The target is a universal stress protein from Planctomycetota.

Target sequence: MFQILRILYATDFSSYSNQAYFHAVAIAERTGAELVICHVYQPKQGRDSEYWREQLEQIRPNNAAIPIQHVLLEGDPADEIVRYATEANMNMLVIGTHGRSGVDRLMMGSVAERILRDSPCSVLVVKLPKGVSTPIRTQRETATAH

Starting binder: MKRIEIVSKFFDENSLEYYAIIVVFYNPDKDDEEEVREDKRFFKELREELRELGLPINILIVRPPRR

All structures and binding outcomes here are computed predictions, not measurements.

## Mutant 1

What does A20V+L53G do, given that the binder's A20 rests on target H23 and its L53 grazes target A26 and R30?

It ranks far below the starting design, and the model cannot place it reliably. Valine may crowd the interface, or glycine may loosen the binder's second helix.

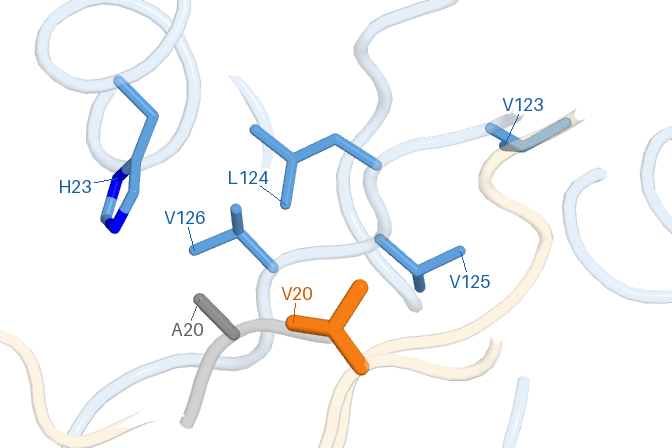
A20V near target H23 and V123 to V126, with the old side chain gray, the new one orange and target residues blue. In every panel, a dashed line is a polar contact in that particular model; the discussion ignores those that don't recur across predictions.

## Mutant 2

Does R47W+I61M matter when neither original residue steadily touches the target?

It is predicted to be very damaging, and no convincing complex forms. Contacts offer no explanation, though the binder's own fold may suffer.

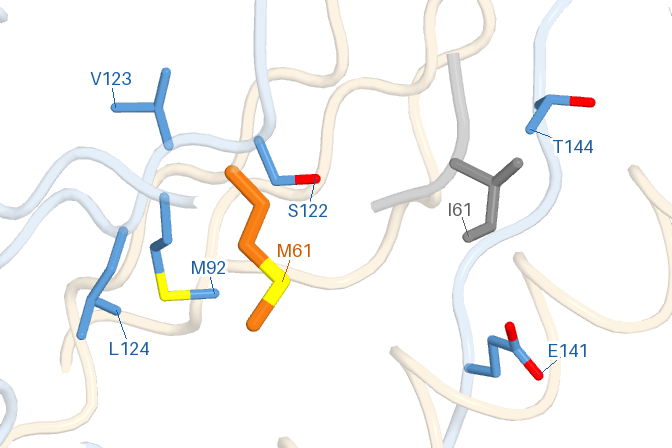
I61M with target M92 and S122 to L124.

## Mutant 3

What about Y18D+R47K+I59L+L60M, where only Y18 meets the target, lightly, at K127?

This mutant ranks lower. D18 lies against target P129, while binder Y19 loses target H23 and P129. The other three changes make no lasting contact, leaving the cause unclear.

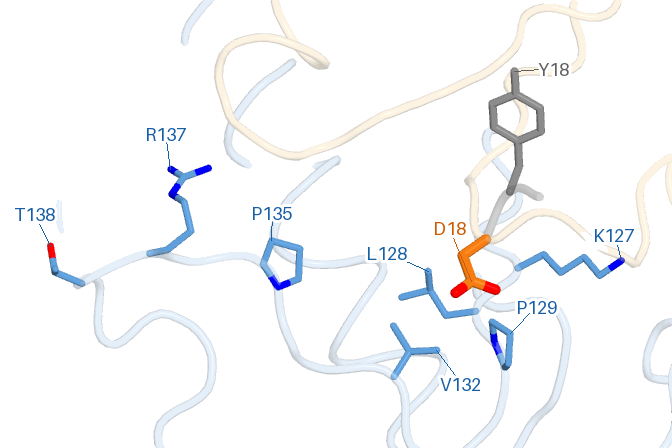
Y18D with target K127, L128 and P129.

## Mutant 4

How does Y19D+F25P fare? Y19 touches target H23, K127 and P129 and bonds backbone to backbone with K127, while F25 covers target L116 and C121.

The pair is expected to hurt. D19 keeps the backbone bond, but P25 leaves target L116 for C121 and S122. Proline suits strands poorly and covers less greasy surface than phenylalanine, making it a plausible cause.

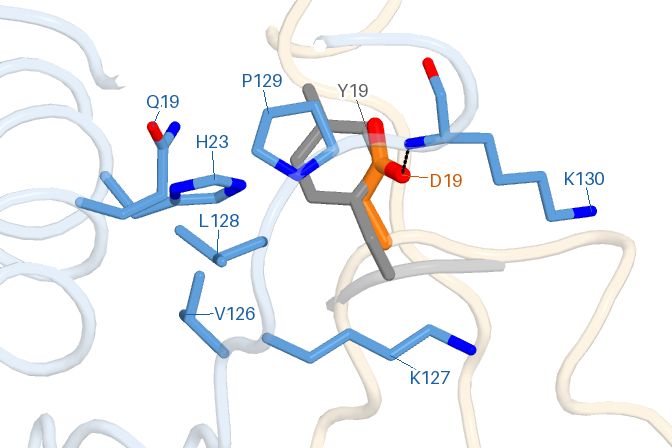
Y19D with target H23, K127, P129 and K130.

## Mutant 5

What follows from R47A+I61V, which shortens two side chains with no regular target contact?

Binding becomes less likely, by the model. Neither new residue reaches the target, yet the binder shifts, and its I22 loses target M92. Any effect is probably indirect.

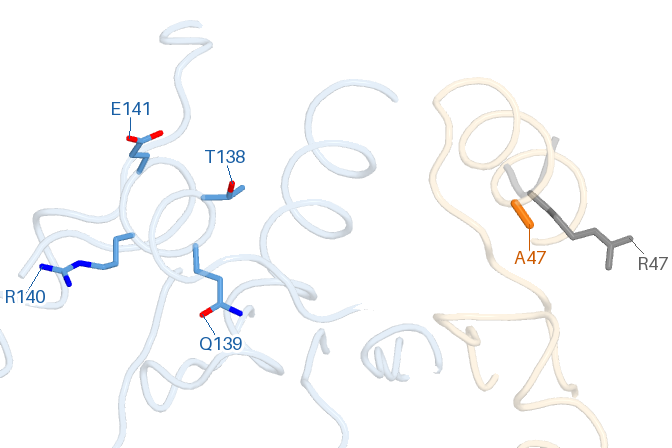
R47A with target T138 to E141.

## Mutant 6

What happens with I21V+I59E? I21 pairs its backbone with target V125, and I59 has no consistent target partner.

The mutant ranks lower. V21 preserves the pairing, though the binder moves and E59 finds no partner. A charge in the binder's second strand may disturb its internal packing.

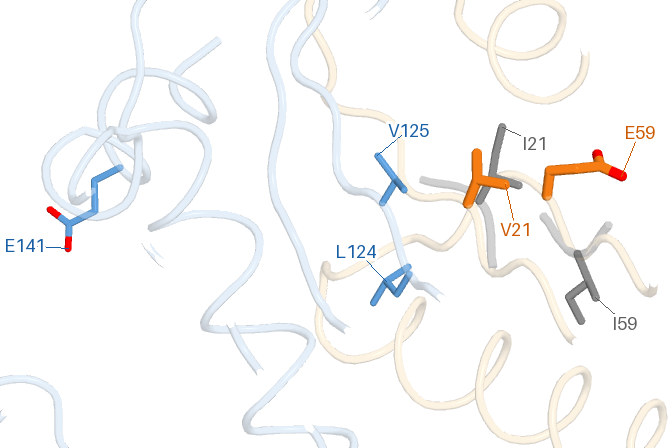
I21V+I59E with target L124, V125 and E141.

## Mutant 7

Where does F42Y+I57F lead, with F42 lying against target F2 and I4, and I57 just brushing target H23?

It ranks much lower, with no dependable binding position. A bulky ring in the loop at 57 may fit badly, but the two changes cannot be separated here.

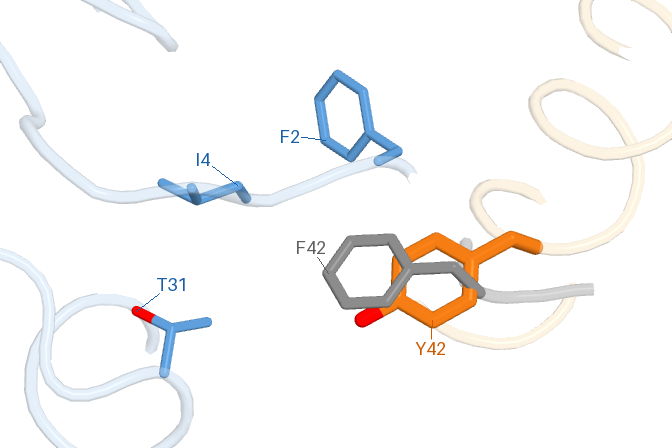
F42Y with target F2, I4 and T31.

## Mutant 8

What is the effect of L16Y+E17K? L16 skims target L106 and K127, while E17 makes no lasting contact.

The pair is predicted to be tolerated, ranking about level, and is not kept. Both new residues graze target P129, and Y16 also K130. This end of the first helix seems peripheral.

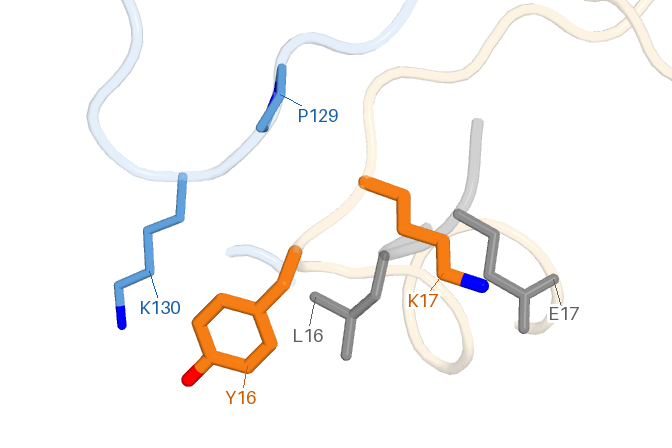
L16Y+E17K with target P129 and K130.

## Mutant 9

How does the model treat I4H+L55V, when I4 sits against target E113 and L55 against target F22 and H23?

It predicts impaired binding. H4 still meets E113, while V55 keeps H23 but trades F22 for A26. Histidine may be too polar here, or valine too short.

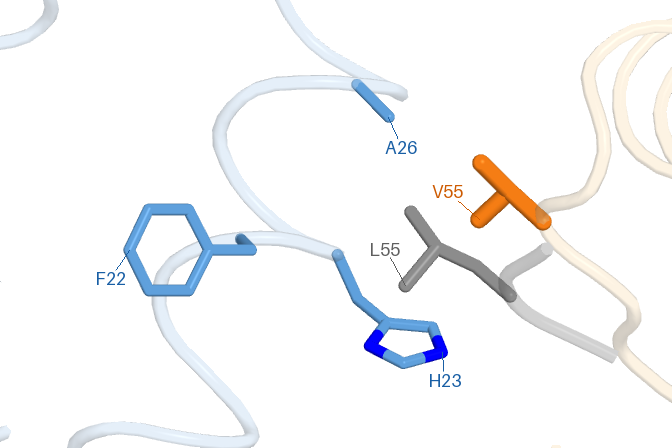
L55V with target F22, H23 and A26.

## Mutant 10

What comes of Y19D+L55I? Y19 spans target H23, K127 and P129, and L55 touches target F22 and H23.

It ranks lower. The binder shifts, D19 retains only its backbone bond to K127, and I55 only H23. Like valine, isoleucine branches near the backbone, which may suit this loop less than leucine does.

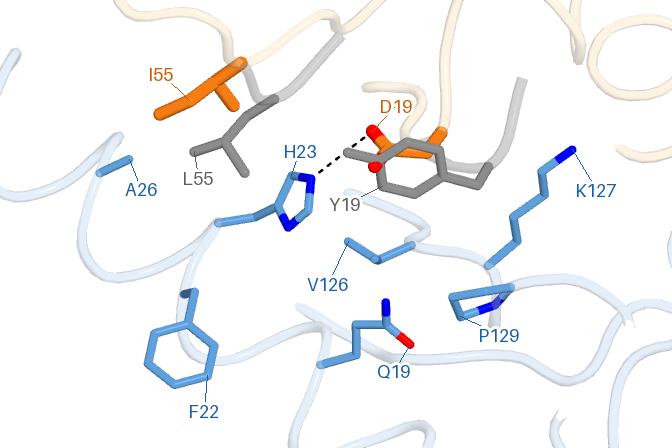
Y19D+L55I with target F22, H23, K127 and P129.

## Mutant 11

What does F42W+L46M+L60I+I61Y bring? F42 contacts target F2 and I4, L46 grazes target I27, and the other two have no steady partner.

The set is expected to hurt. W42 adds target T31 and M46 settles against I27 and R30, but binder R3 loses its hydrogen bond to target S119. Extra contact does not guarantee a higher rank, and no single cause stands out.

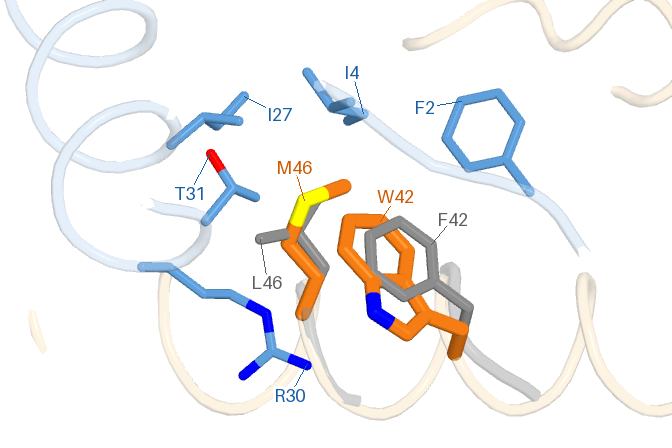
F42W+L46M with target F2, I4, I27, R30 and T31.

## Mutant 12

And I4T+D39N+L50V+L55F? In order, the original residues touch target E113, F2 (including a hydrogen bond to its backbone), I27, and F22 with H23.

This mutant is far less likely to bind, by the model, which finds no trustworthy arrangement. Disturbing four contact sites together may be too much.

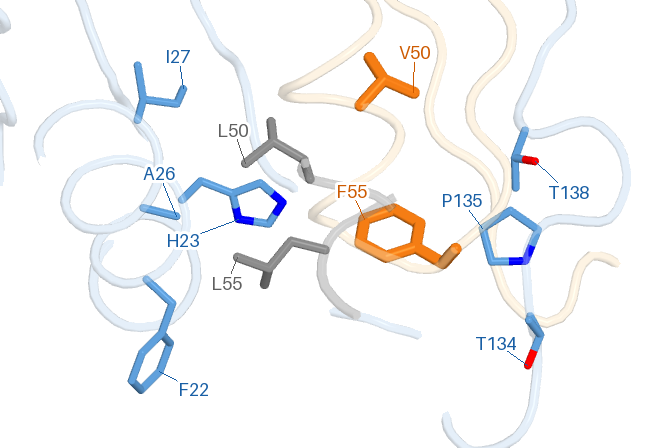
L50V+L55F with target F22, H23, A26 and I27.

## Mutant 13

How does I21V+L50M compare, given I21's backbone pairing with target V125 and L50's contact with target I27?

It ranks higher than the start and becomes the best design so far. V21 keeps the pairing, while M50 spreads across target H23, A26 and I27. Long, flexible methionine probably fits this helix face well, although it is not tested alone.

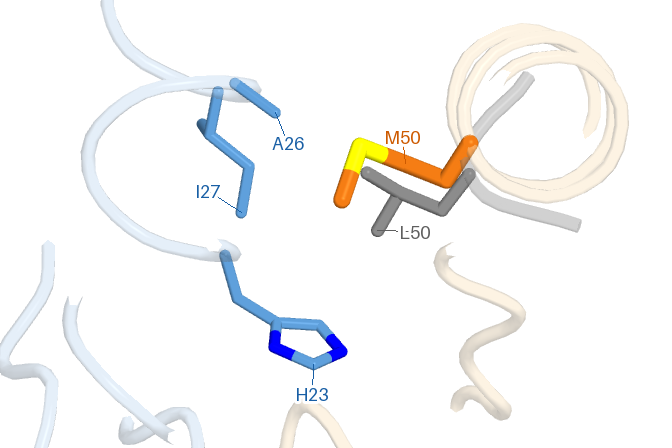
L50M with target H23, A26 and I27.

## Mutant 14

What does D12E+F25R do to that design? D12 has no regular target contact, and F25 lies over target L116 and C121.

It is predicted to impair binding severely. E12 finds no partner. R25 hydrogen-bonds to target S119 and S122 and touches P120 and C121, but gives up L116, as proline did. Polar bonds seem a poor substitute for hydrophobic cover here.

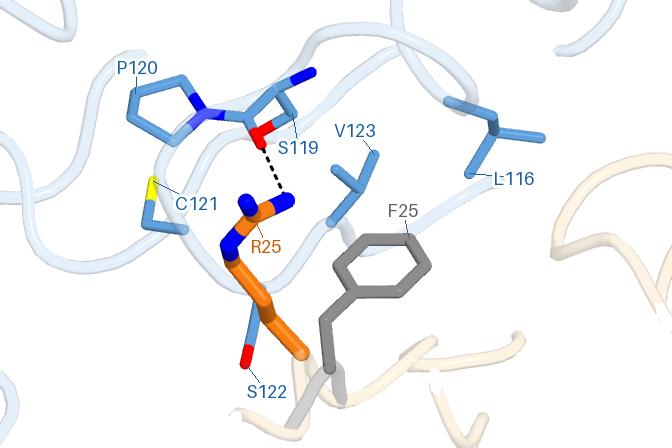
F25R with target L116 and S119 to V123.

## Mutant 15

What results from D12E+Y19D+D39E+F42Y? D12 lacks a steady partner, Y19 bonds to target K127's backbone, D39 touches and hydrogen-bonds to target F2, and F42 meets target F2 and I4.

The combination is predicted to be advantageous and is now the best design so far. The binder shifts, with E12 grazing target R105 and D19 and Y42 keeping their predecessors' contacts. E39 still touches F2 but hydrogen-bonds to target S122, perhaps thanks to its longer reach.

No change can claim sole credit. D12E, Y19D and F42Y each appeared in lower-ranked mutants, so their companions or surroundings probably mattered there.

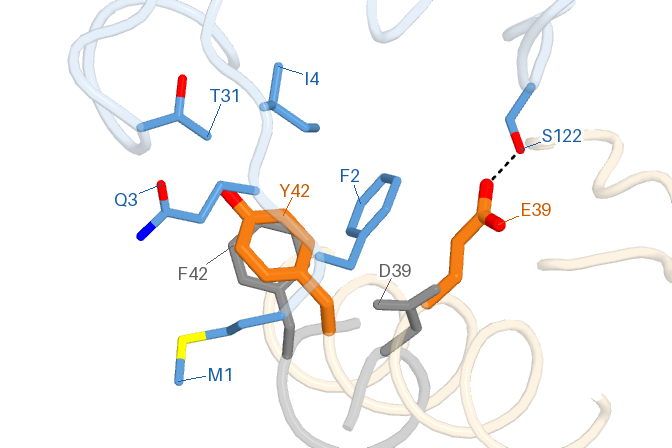
D39E+F42Y with target F2, I4 and S122.

## Mutant 16

What happens under S15A+E39L, when S15's backbone bonds to target K127, and E39 touches target F2 and bonds to S122?

The mutant ranks far lower. A15 loses its contact, and L39 stays on F2 but cannot hydrogen-bond through its side chain. Binder F25 also slips off target L116. The lost bonds may have helped align the binder.

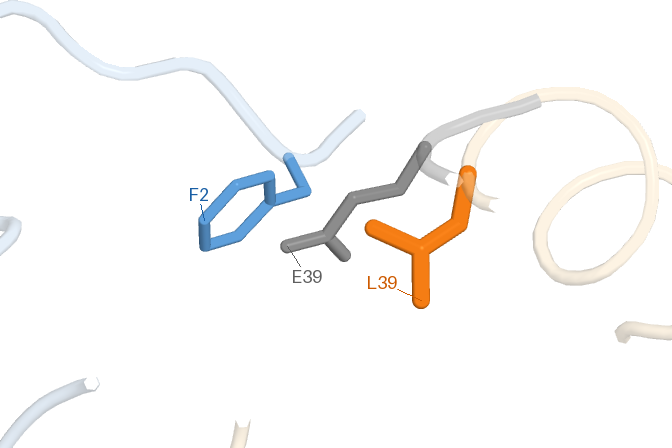
E39L with target F2.

## Mutant 17

What does S8E+V24I do, where S8 lightly touches target L106 and V24 target S122?

It is expected to help, and both changes are kept. E8 lies along target L106 and M108 and hydrogen-bonds to M108's backbone, while I24 still only grazes S122. Glutamate is the likelier contributor, since its carbon stem can cover greasy residues while its tip accepts a bond.

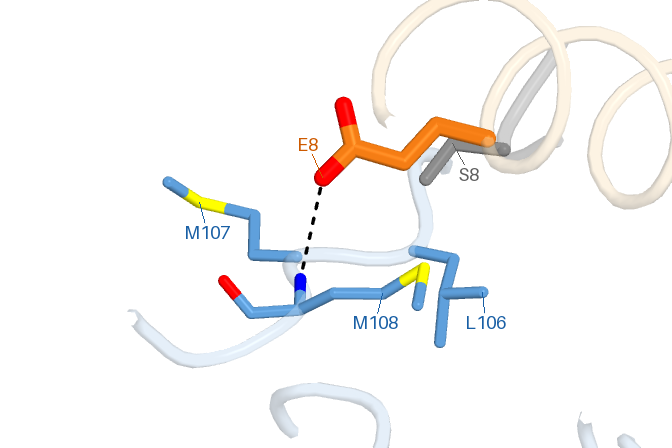
S8E with target L106, M107 and M108.

## What the target wants

Mutant 17 is the best overall, ranking far above the start with a confidently predicted interface. It carries S8E+D12E+Y19D+I21V+V24I+D39E+F42Y+L50M.

Final binder: MKRIEIVEKFFEENSLEYDAVIVIFYNPDKDDEEEVREEKRYFKELREEMRELGLPINILIVRPPRR

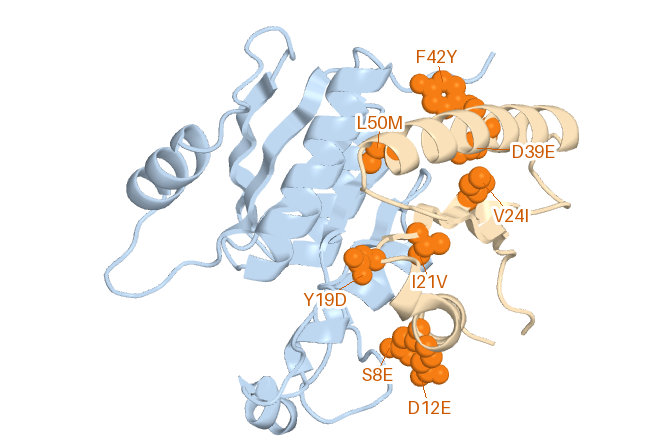
The final complex, with the target pale blue, the binder pale orange and changed side chains as orange spheres.

The predictions favor a binder strand that pairs with the target's, joining binder V21 and V23 to target V125 and V123 through their backbones. Beside them, binder I22 covers target M92 and L124, F25 covers L116 and C121, and D19 forms a salt bridge with K127.

On the first helix, they favor hydrophobic I4, V7 and F11 against the patch formed by target L106, M108, L116 and V125. Binder R3 and E8 add hydrogen bonds to the target backbone.

On the second helix, they favor aromatic rings at 42 and 43 against target F2 and I4, glutamate at 39 reaching target S122, and methionine at 50 over target A26 and I27. In the following loop, leucine at 55 sits against target H23.

Since every mutant combines changes, the cautions are inferences. The predictions argue against proline or arginine at binder position 25, leucine at 39 and replacing L55. They also disfavor casual changes at 47 and 59 to 61, which make no steady target contact but may support the binder's fold.